The target is the alpha subunit of a bacterial acetyl/propionyl-CoA carboxylase, possibly just one domain of it. The site spans short strands and neighboring loops, mixing nonpolar side chains with lysines. The binder is an antibody Fv.

Target sequence: MEKEGNKMIGSVLSPMPGIITEIFVQVGDKVNTEDELMILEAMKMENPIVAPVPGTVLEIKVAVQEHVQSDQVLVVIK

Starting design: VH: QVQLVQSGAEVKKPGSSVKVSCKASGGSYSDYIISWVRQAPGQGLEWMGGIYFTPGYANYAQKFQGRVTITADESTSTAYMELSSLRSEDTAVYYCAREDPWDDGFAMDVWGKGTTVTVSS VL: QSVLTQPPSVSAAPGQKVTISCSGSSSNIGRFGASWYQQLPGTAPKLLIYDNNKRPSGIPDRFSGSKSGTSATLGITGLQTGDEADYYCGTIDLELDGAWVFGGGTKLTVL

Predicted complex (target, then binder):
Amino acid sequence: MEKEGNKMIGSVLSPMPGIITEIFVQVGDKVNTEDELMILEAMKMENPIVAPVPGTVLEIKVAVQEHVQSDQVLVVIK
Amino acid sequence: QVQLVQSGAEVKKPGSSVKVSCKASGGSYSDYIISWVRQAPGQGLEWMGGIYFTPGYANYAQKFQGRVTITADESTSTAYMELSSLRSEDTAVYYCAREDPWDDGFAMDVWGKGTTVTVSS
Amino acid sequence: QSVLTQPPSVSAAPGQKVTISCSGSSSNIGRFGASWYQQLPGTAPKLLIYDNNKRPSGIPDRFSGSKSGTSATLGITGLQTGDEADYYCGTIDLELDGAWVFGGGTKLTVL
């Protein structure tokens, strides 16, 4: 079970249910902390999803127009 | 040139814990990952876990999950690895190593000299 | 058993060439490439090759690396007695959530 202080390094979770409307990165991209990775649209608001750590995008687990749930893993960075 | 300075050798009894430190000298860790790799006598390299020094996110090899804790102290540029419930097979040299998440590829570019931990009754 | 497979030993005479193989999979070397480490007797490992074929500053060009598919190869030419060491390949593995994996190591003997 993933715990808050012991999450897999660089797992980027959705903060709420919504729809992914844009993805700005691809597997292999280098990112900085706070770089925008994608846009989550929820409750008529566009929410930028940002990198929590510097590293390489290892995996993108969602697609544009995908409905996502709270705490769903969106991207893995290392 | 950054150097990784590790704490000294430890002799421990089975069932106890050990905490090894790894301090940057001549630099800092602020944009780096610090990994811990151990090597039992006559054996190969075994990754235990690592930490993004800032903001302190850690990852552990499955074998060590629940027994190892890796932490970082930004104010002293020091990473720590604590291994609990020690057994004789934990006798090893424990290395820290730095990874640069900005470099091409994945590599441990600077290594500490190692900390020998001996577990014996 | 190591996730990455290396021969346990290789040997050759001074001045000769050796290669050391490292066999992995699509979830590790195939995806992320490999790095190579030299461990001289009684010392810590030292980075020799990163990103398959790049040398850090201070590593002579007689050390080389390559990747083909899911395998990596370290080449050492002009062997010297000071090259006697253990050599390890390493990378991360996506199926292990980005954990590091190393080969079992190869002991090089220069005869």

All structures and outcomes here come from computation, not from measurements of binding. Numbering is sequential along each chain. Residues marked heavy or light belong to the antibody, and all others to the target.

Initially, heavy CDR-H2 lies against Ile9 and Pro52 to Pro54, CDR-H3 reaches Lys30 and Lys78, and the light chain covers Leu58. Each step modifies the baseline, the best design so far.

## Step 1

What happens with valine in place of heavy Pro101 and tryptophan in place of light Asp97?

Result: Predicted binding is much stronger, and this becomes the baseline. Heavy Val101 keeps proline's contact with Pro54 and backbone hydrogen bond to Lys30. Light Asp97 only grazed Met8, whereas tryptophan rests against Lys61, Val73 and Val76. Its broad ring plausibly suits the valines and the lysine's hydrocarbon stem, though neither substitution is tested alone. The gain comes despite heavy Tyr52 losing its hydrogen bond to the Pro54 backbone and heavy Trp102 leaving that proline.

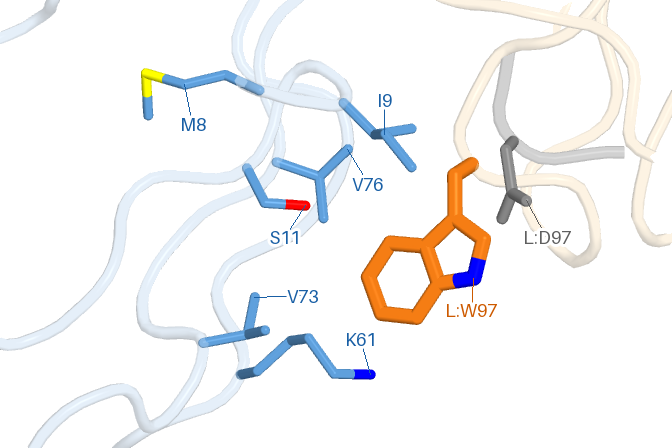
Tryptophan in place of light Asp97 near Lys61, Val73 and Val76, with the old side chain gray, the new one orange and target residues blue. Each close-up shows one of several predicted models, with close polar atoms joined by dashes; only those that persist from model to model count as bonds in the text.

## Step 2

How does the baseline respond to glutamine in place of heavy Ile51, serine in place of heavy Tyr57, tryptophan in place of heavy Asn59 and arginine in place of light Leu94?

Result: The modelled interface deteriorates sharply. No reliable pose emerges, so the new contacts are unknown and explanations are inferences. Heavy Tyr57 covered Pro52 and Val53, and light Leu94 met Leu58 and Glu59; serine and arginine may shield the nonpolar surfaces poorly.

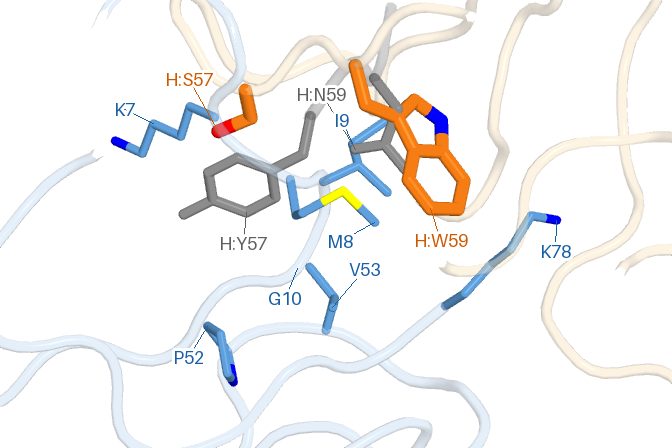
Tryptophan in place of heavy Asn59 and serine in place of heavy Tyr57, near Ile9, Pro52 and Val53.

## Step 3

What follows from histidine in place of heavy Val101, isoleucine in place of heavy Phe106 and aspartate in place of light Phe32?

Result: The set is predicted to destabilize the complex greatly, leaving its arrangement uncertain. Both phenylalanines lay against Leu58, which a smaller side chain and a carboxylate would probably cover less well.

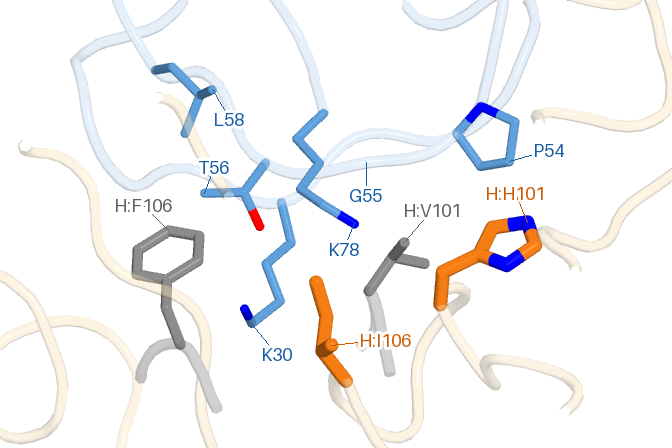
Histidine in place of heavy Val101 and isoleucine in place of heavy Phe106, near Pro54, Leu58 and Lys78.

## Step 4

What about serine in place of heavy Tyr29, proline in place of heavy Val101 and aspartate in place of light Trp97?

Result: Predicted binding is weaker. Heavy position 29 makes no steady contact either way, and the other substitutions undo step 1. Aspartate meets Met8 but abandons Lys61, Val73 and Val76, a loss the restored heavy Tyr52 hydrogen bond apparently cannot offset.

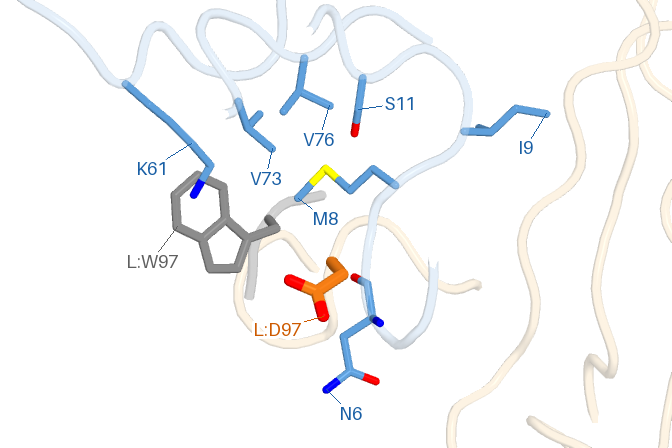
Aspartate in place of light Trp97, near Met8, Lys61, Val73 and Val76.

## Step 5

What is the effect of glycine in place of heavy Pro55, phenylalanine in place of heavy Tyr57, tyrosine in place of heavy Phe106 and aspartate in place of light Gly98?

Result: This is computed to be highly unfavorable, with no dependable docking. Heavy Pro55 touched Val53, and glycine removes that side chain while potentially loosening the loop. Aspartate adds charge where light Gly98 skimmed Leu58 and Lys78.

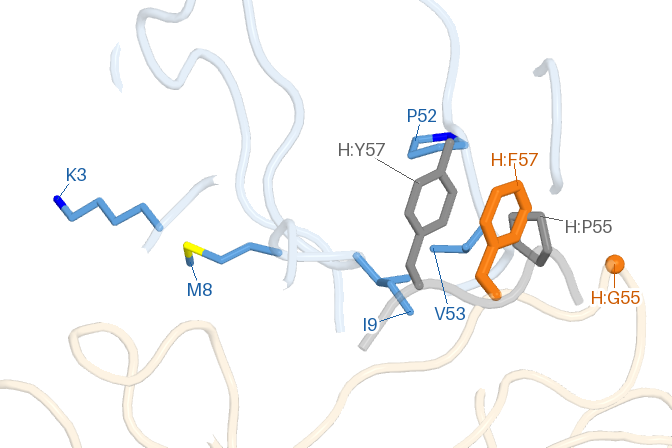
Phenylalanine in place of heavy Tyr57 and glycine in place of heavy Pro55, near Pro52 and Val53.

## Step 6

How does the design fare with phenylalanine in place of heavy Thr54, valine in place of heavy Asn59, aspartate in place of light Trp97 and tryptophan in place of light Gly98?

Result: Predicted binding is far weaker, and the pose is unresolved. Shifting tryptophan along by one position removes the ring from Val73 and Val76 and may crowd Leu58 and Lys78.

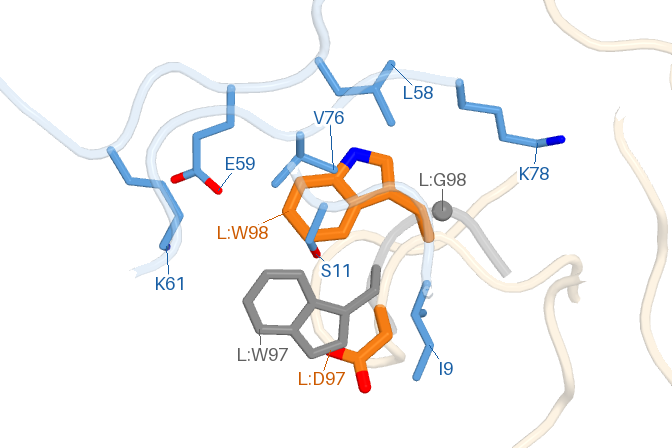
Aspartate in place of light Trp97 and tryptophan in place of light Gly98, overlaid on the earlier pose near Leu58, Val76 and Lys78.

## Step 7

What comes of serine in place of heavy Pro55, valine in place of light Ile92 and aspartate in place of light Trp97?

Result: The modelled interface deteriorates. Serine only brushes Val53 and its surroundings, valine keeps Lys78 but loses Leu58, and aspartate finds no steady partner. New hydrogen bonds from the CDR-H2 backbone to Lys3, Asn6 and Ile9 seem insufficient to repay the lost nonpolar contact.

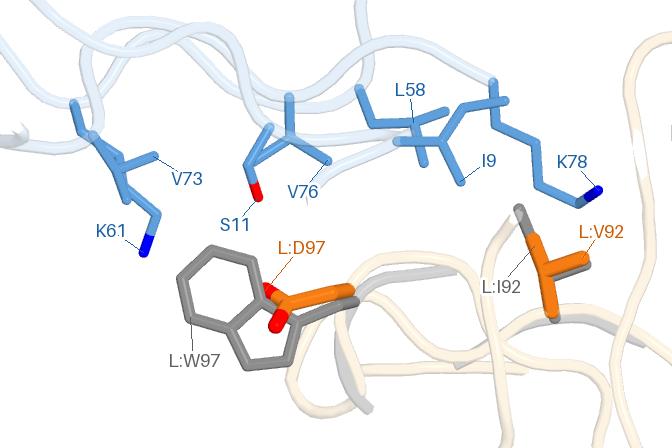
Aspartate in place of light Trp97 and valine in place of light Ile92, near Leu58, Val76 and Lys78.

## Step 8

What happens with threonine in place of heavy Ser28, glutamine in place of heavy Pro55, histidine in place of heavy Asn59 and valine in place of light Ile92?

Result: The combination is predicted to stabilize the complex and becomes the baseline. Glutamine extends proline's Val53 contact to Pro54, perhaps through its longer reach. Histidine retains Ile9, threonine has no steady contact, and valine again gives up Leu58. Heavy Gln55 is a plausible contributor, but its effect is not isolated.

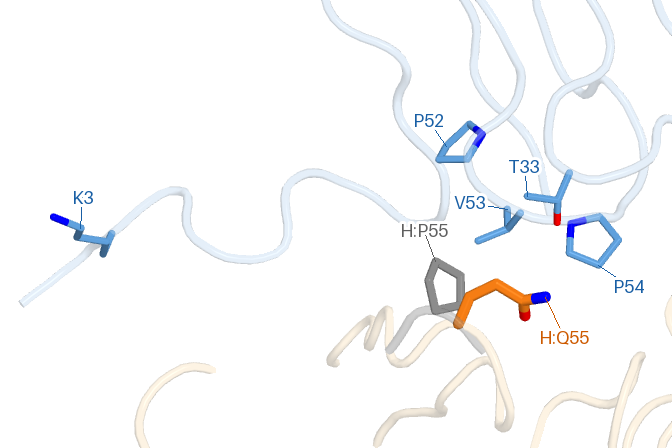
Glutamine in place of heavy Pro55, near Thr33, Val53 and Pro54.

## Step 9

How does the baseline respond to leucine in place of heavy Gln55 and tyrosine in place of heavy Glu99?

Result: Predicted binding falls steeply, without a trustworthy pose. Heavy Glu99 formed a salt bridge with Lys78 that neutral tyrosine cannot reproduce. Branched leucine may also fit differently against Val53 and Pro54.

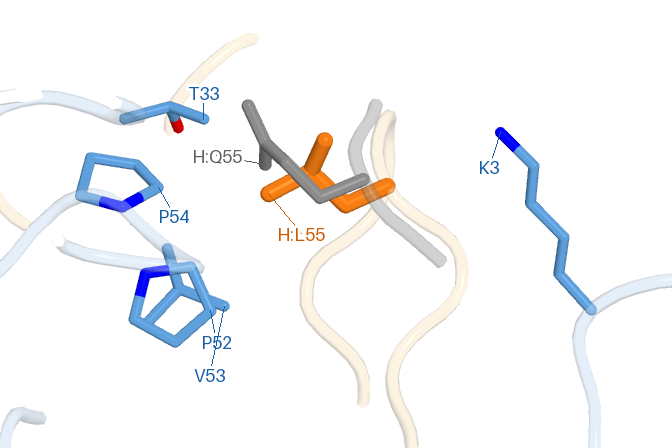
Leucine in place of heavy Gln55, near Thr33, Val53 and Pro54.

## Step 10

What about valine in place of heavy Tyr52 and glutamine in place of light Leu94?

Result: The pair is computed to be very unfavorable, and placement is uncertain. Heavy Tyr52 spanned Ile9, Val53, Pro54 and Lys78, probably beyond valine's reach. Glutamine also puts a polar group where leucine met Leu58.

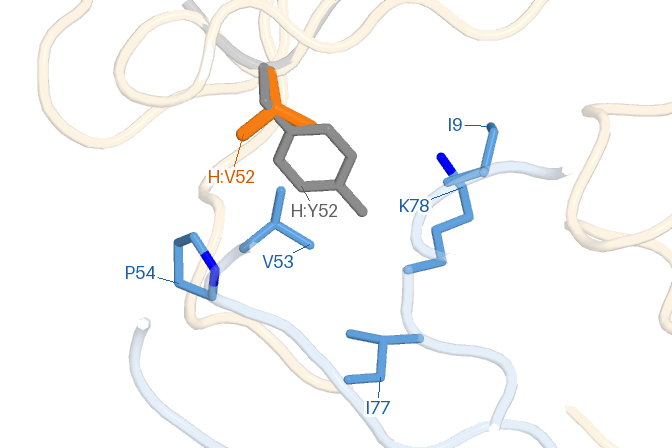
Valine in place of heavy Tyr52, overlaid on the earlier pose near Ile9, Val53, Pro54 and Lys78.

## Step 11

What follows from proline in place of heavy Gln55 and aspartate in place of light Trp97?

Result: The modelled interface deteriorates severely, with no convincing arrangement. Both reversions remove side chains that had extended the interface: glutamine over Val53 and Pro54, and tryptophan against Met8, Lys61 and Val76.

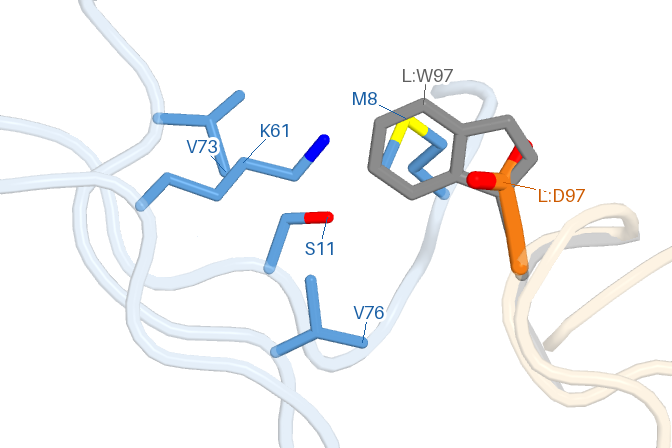
Aspartate in place of light Trp97, near Met8, Lys61 and Val76.

## Step 12

What is the effect of serine in place of each of heavy Tyr29, Thr54 and Asp103?

Result: Predicted binding is stronger, and the serines carry forward into a new baseline. Heavy Ser29 still has no steady contact, and heavy Ser103 preserves the backbone hydrogen bond to Lys30. Heavy Ser54 gains one to Lys3, where threonine had no steady partner.

Nearby, heavy Gly56 pairs backbones with Asn6, heavy Tyr57 touches Asn6, and heavy Tyr60 meets Lys7. This hold on the target's N-terminal segment may outweigh heavy Tyr52 leaving Ile9 and Pro54 and light Trp97 leaving Met8. No single serine can be credited.

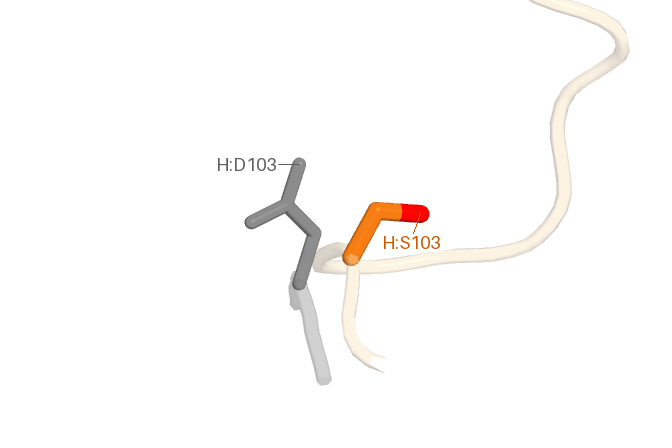
Serine in place of heavy Asp103, with no target residue close enough to be drawn.

## Step 13

What comes of asparagine in place of heavy Asp31, phenylalanine in place of heavy Ile51 and phenylalanine in place of heavy Tyr52?

Result: These are predicted to destabilize the complex markedly, leaving no credible pose. Heavy Asp31 touched Pro54, heavy Ile51 grazed Gly5, and heavy Tyr52 met Val53 and Lys78. Those contacts do not reveal which change matters.

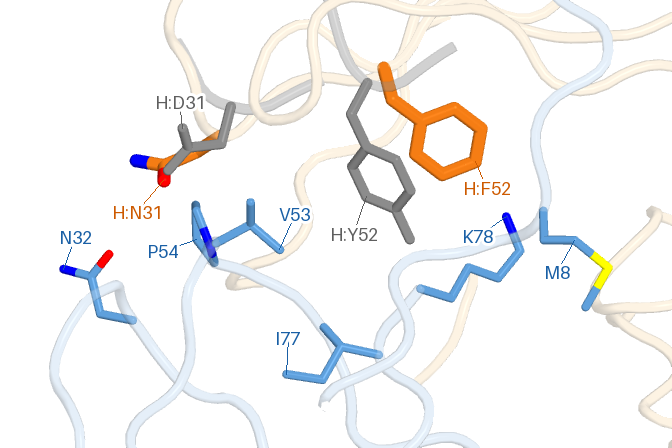
Phenylalanine in place of heavy Tyr52 and asparagine in place of heavy Asp31, near Val53, Pro54 and Lys78.

## Step 14

How does the design fare with phenylalanine in place of heavy Tyr52, valine in place of heavy Gly56, lysine in place of light Arg31 and arginine in place of light Gly98?

Result: Predicted binding is much weaker, and docking is unreliable. Valine may disfavor the backbone shape that let heavy Gly56 pair with Asn6, while the new arginine brings positive charge near Lys78.

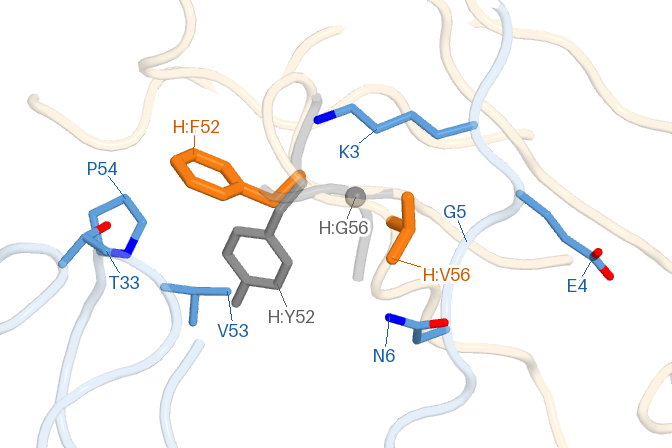
Phenylalanine in place of heavy Tyr52 and valine in place of heavy Gly56, overlaid on the earlier pose near Asn6, Val53 and Pro54.

## Step 15

What happens with serine in place of heavy Ile51, phenylalanine in place of heavy Tyr52, asparagine in place of light Leu94 and leucine in place of light Gly98?

Result: The computed effect is strongly unfavorable, with the pose undetermined. Asparagine offers Leu58 less nonpolar surface than leucine did. Phenylalanine at heavy position 52 recurs here, but always with other substitutions, so the tyrosine hydroxyl's importance remains unproven.

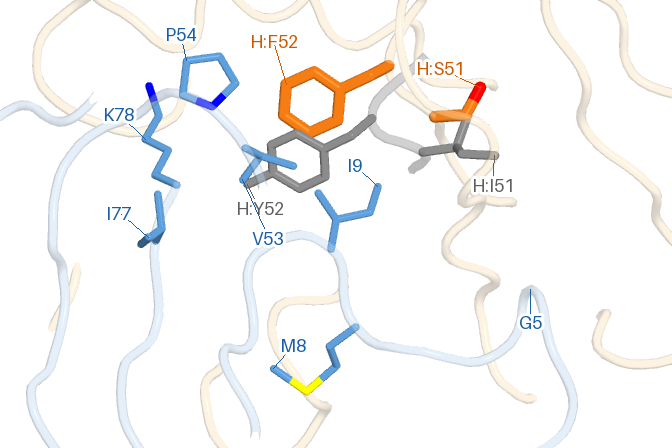
Phenylalanine in place of heavy Tyr52 and serine in place of heavy Ile51, near Gly5, Val53 and Lys78.

## Step 16

What about alanine in place of heavy Tyr52, alanine in place of heavy Ser54 and tryptophan in place of heavy Gln55?

Result: The modelled interface deteriorates greatly and cannot be placed with confidence. The ring against Val53 and Lys78 disappears. So does glutamine's amide, and with it probably the hydrogen bond that heavy Gln55 makes to Thr33 in this baseline.

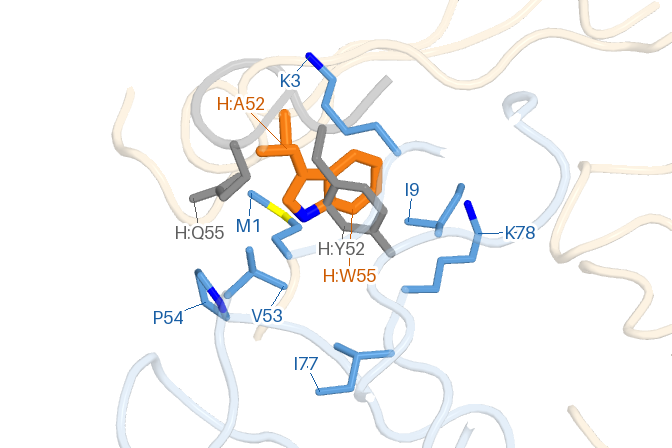
Tryptophan in place of heavy Gln55 and alanine in place of heavy Tyr52, near Val53, Pro54 and Lys78.

## Step 17

What follows from proline in place of heavy Gln55 and phenylalanine in place of heavy Val101?

Result: A large destabilization is predicted, with no settled pose. Proline has no side-chain group to bond with Thr33. Phenylalanine, like histidine earlier, may be too bulky beside Pro54, where valine and proline both fit.

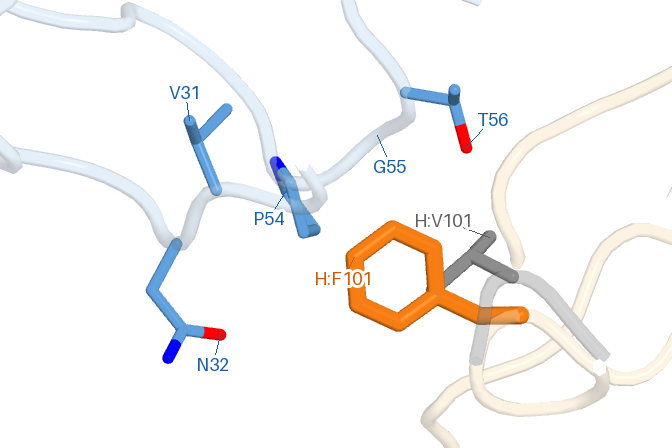
Phenylalanine in place of heavy Val101, near Val31, Asn32 and Pro54.

## Step 18

How does the baseline respond to methionine in place of heavy Tyr52, tryptophan in place of each of heavy Gly56 and Tyr57, and tyrosine in place of light Val92?

Result: Predicted binding is far weaker, and the geometry is uncertain. Adjacent tryptophans may crowd the stretch where heavy Gly56 paired with Asn6 and heavy Tyr57 met Asn6, Met8, Pro52 and Val53.

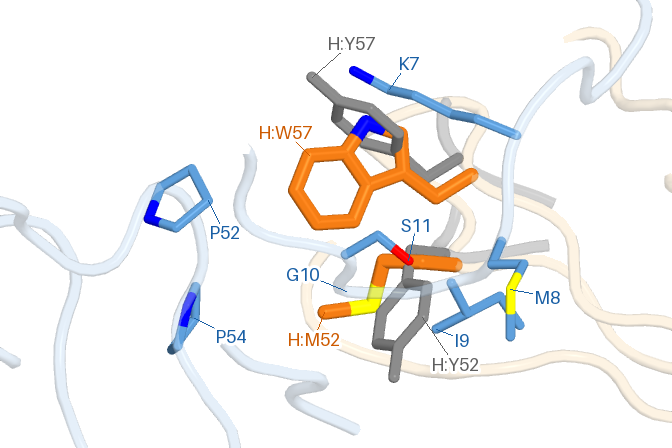
Tryptophan in place of heavy Tyr57 and methionine in place of heavy Tyr52, near Met8, Pro52 and Pro54.

## What this target wants

The best design comes from step 12 and retains the substitutions of steps 1 and 8. Its predicted binding is much stronger than the starting design's, though its modelled interface is only moderately confident.

Final design: VH: QVQLVQSGAEVKKPGSSVKVSCKASGGTSSDYIISWVRQAPGQGLEWMGGIYFSQGYAHYAQKFQGRVTITADESTSTAYMELSSLRSEDTAVYYCAREDVWSDGFAMDVWGKGTTVTVSS VL: QSVLTQPPSVSAAPGQKVTISCSGSSSNIGRFGASWYQQLPGTAPKLLIYDNNKRPSGIPDRFSGSKSGTSATLGITGLQTGDEADYYCGTVDLELWGAWVFGGGTKLTVL

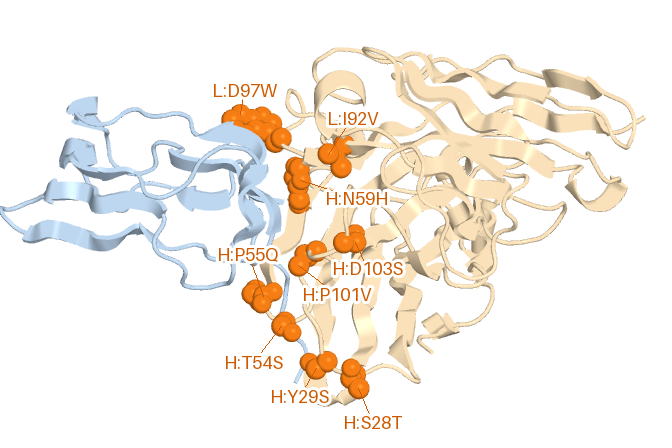
The final complex, with the target pale blue, the binder pale orange and side chains that differ from the start shown as orange spheres.

The predictions favor nonpolar cover: light Trp97 over Val73 and Val76, and heavy Phe106, light Phe32 and light Leu94 around Leu58. Around Pro52 to Pro54, they favor heavy Tyr52, Tyr57 and Trp102, a compact heavy Val101, and a heavy Gln55 that also reaches Thr33.

The favored polar contacts are heavy Glu99's salt bridge with Lys78, CDR-H3 backbone bonds to Lys30, and heavy Ser54 and Gly56 bonding to the N-terminal segment. The heavy framework also holds that segment, with heavy Lys19 pairing with Glu2 and heavy Glu74 with Lys3, although a potentially flexible terminus warrants caution.

Because substitutions always come in groups, each preference is an inference. The predictions argue against aspartate at light position 97, replacing heavy Tyr52, adding side chains at heavy Gly56 or light Gly98, and making the cover over Leu58 more polar.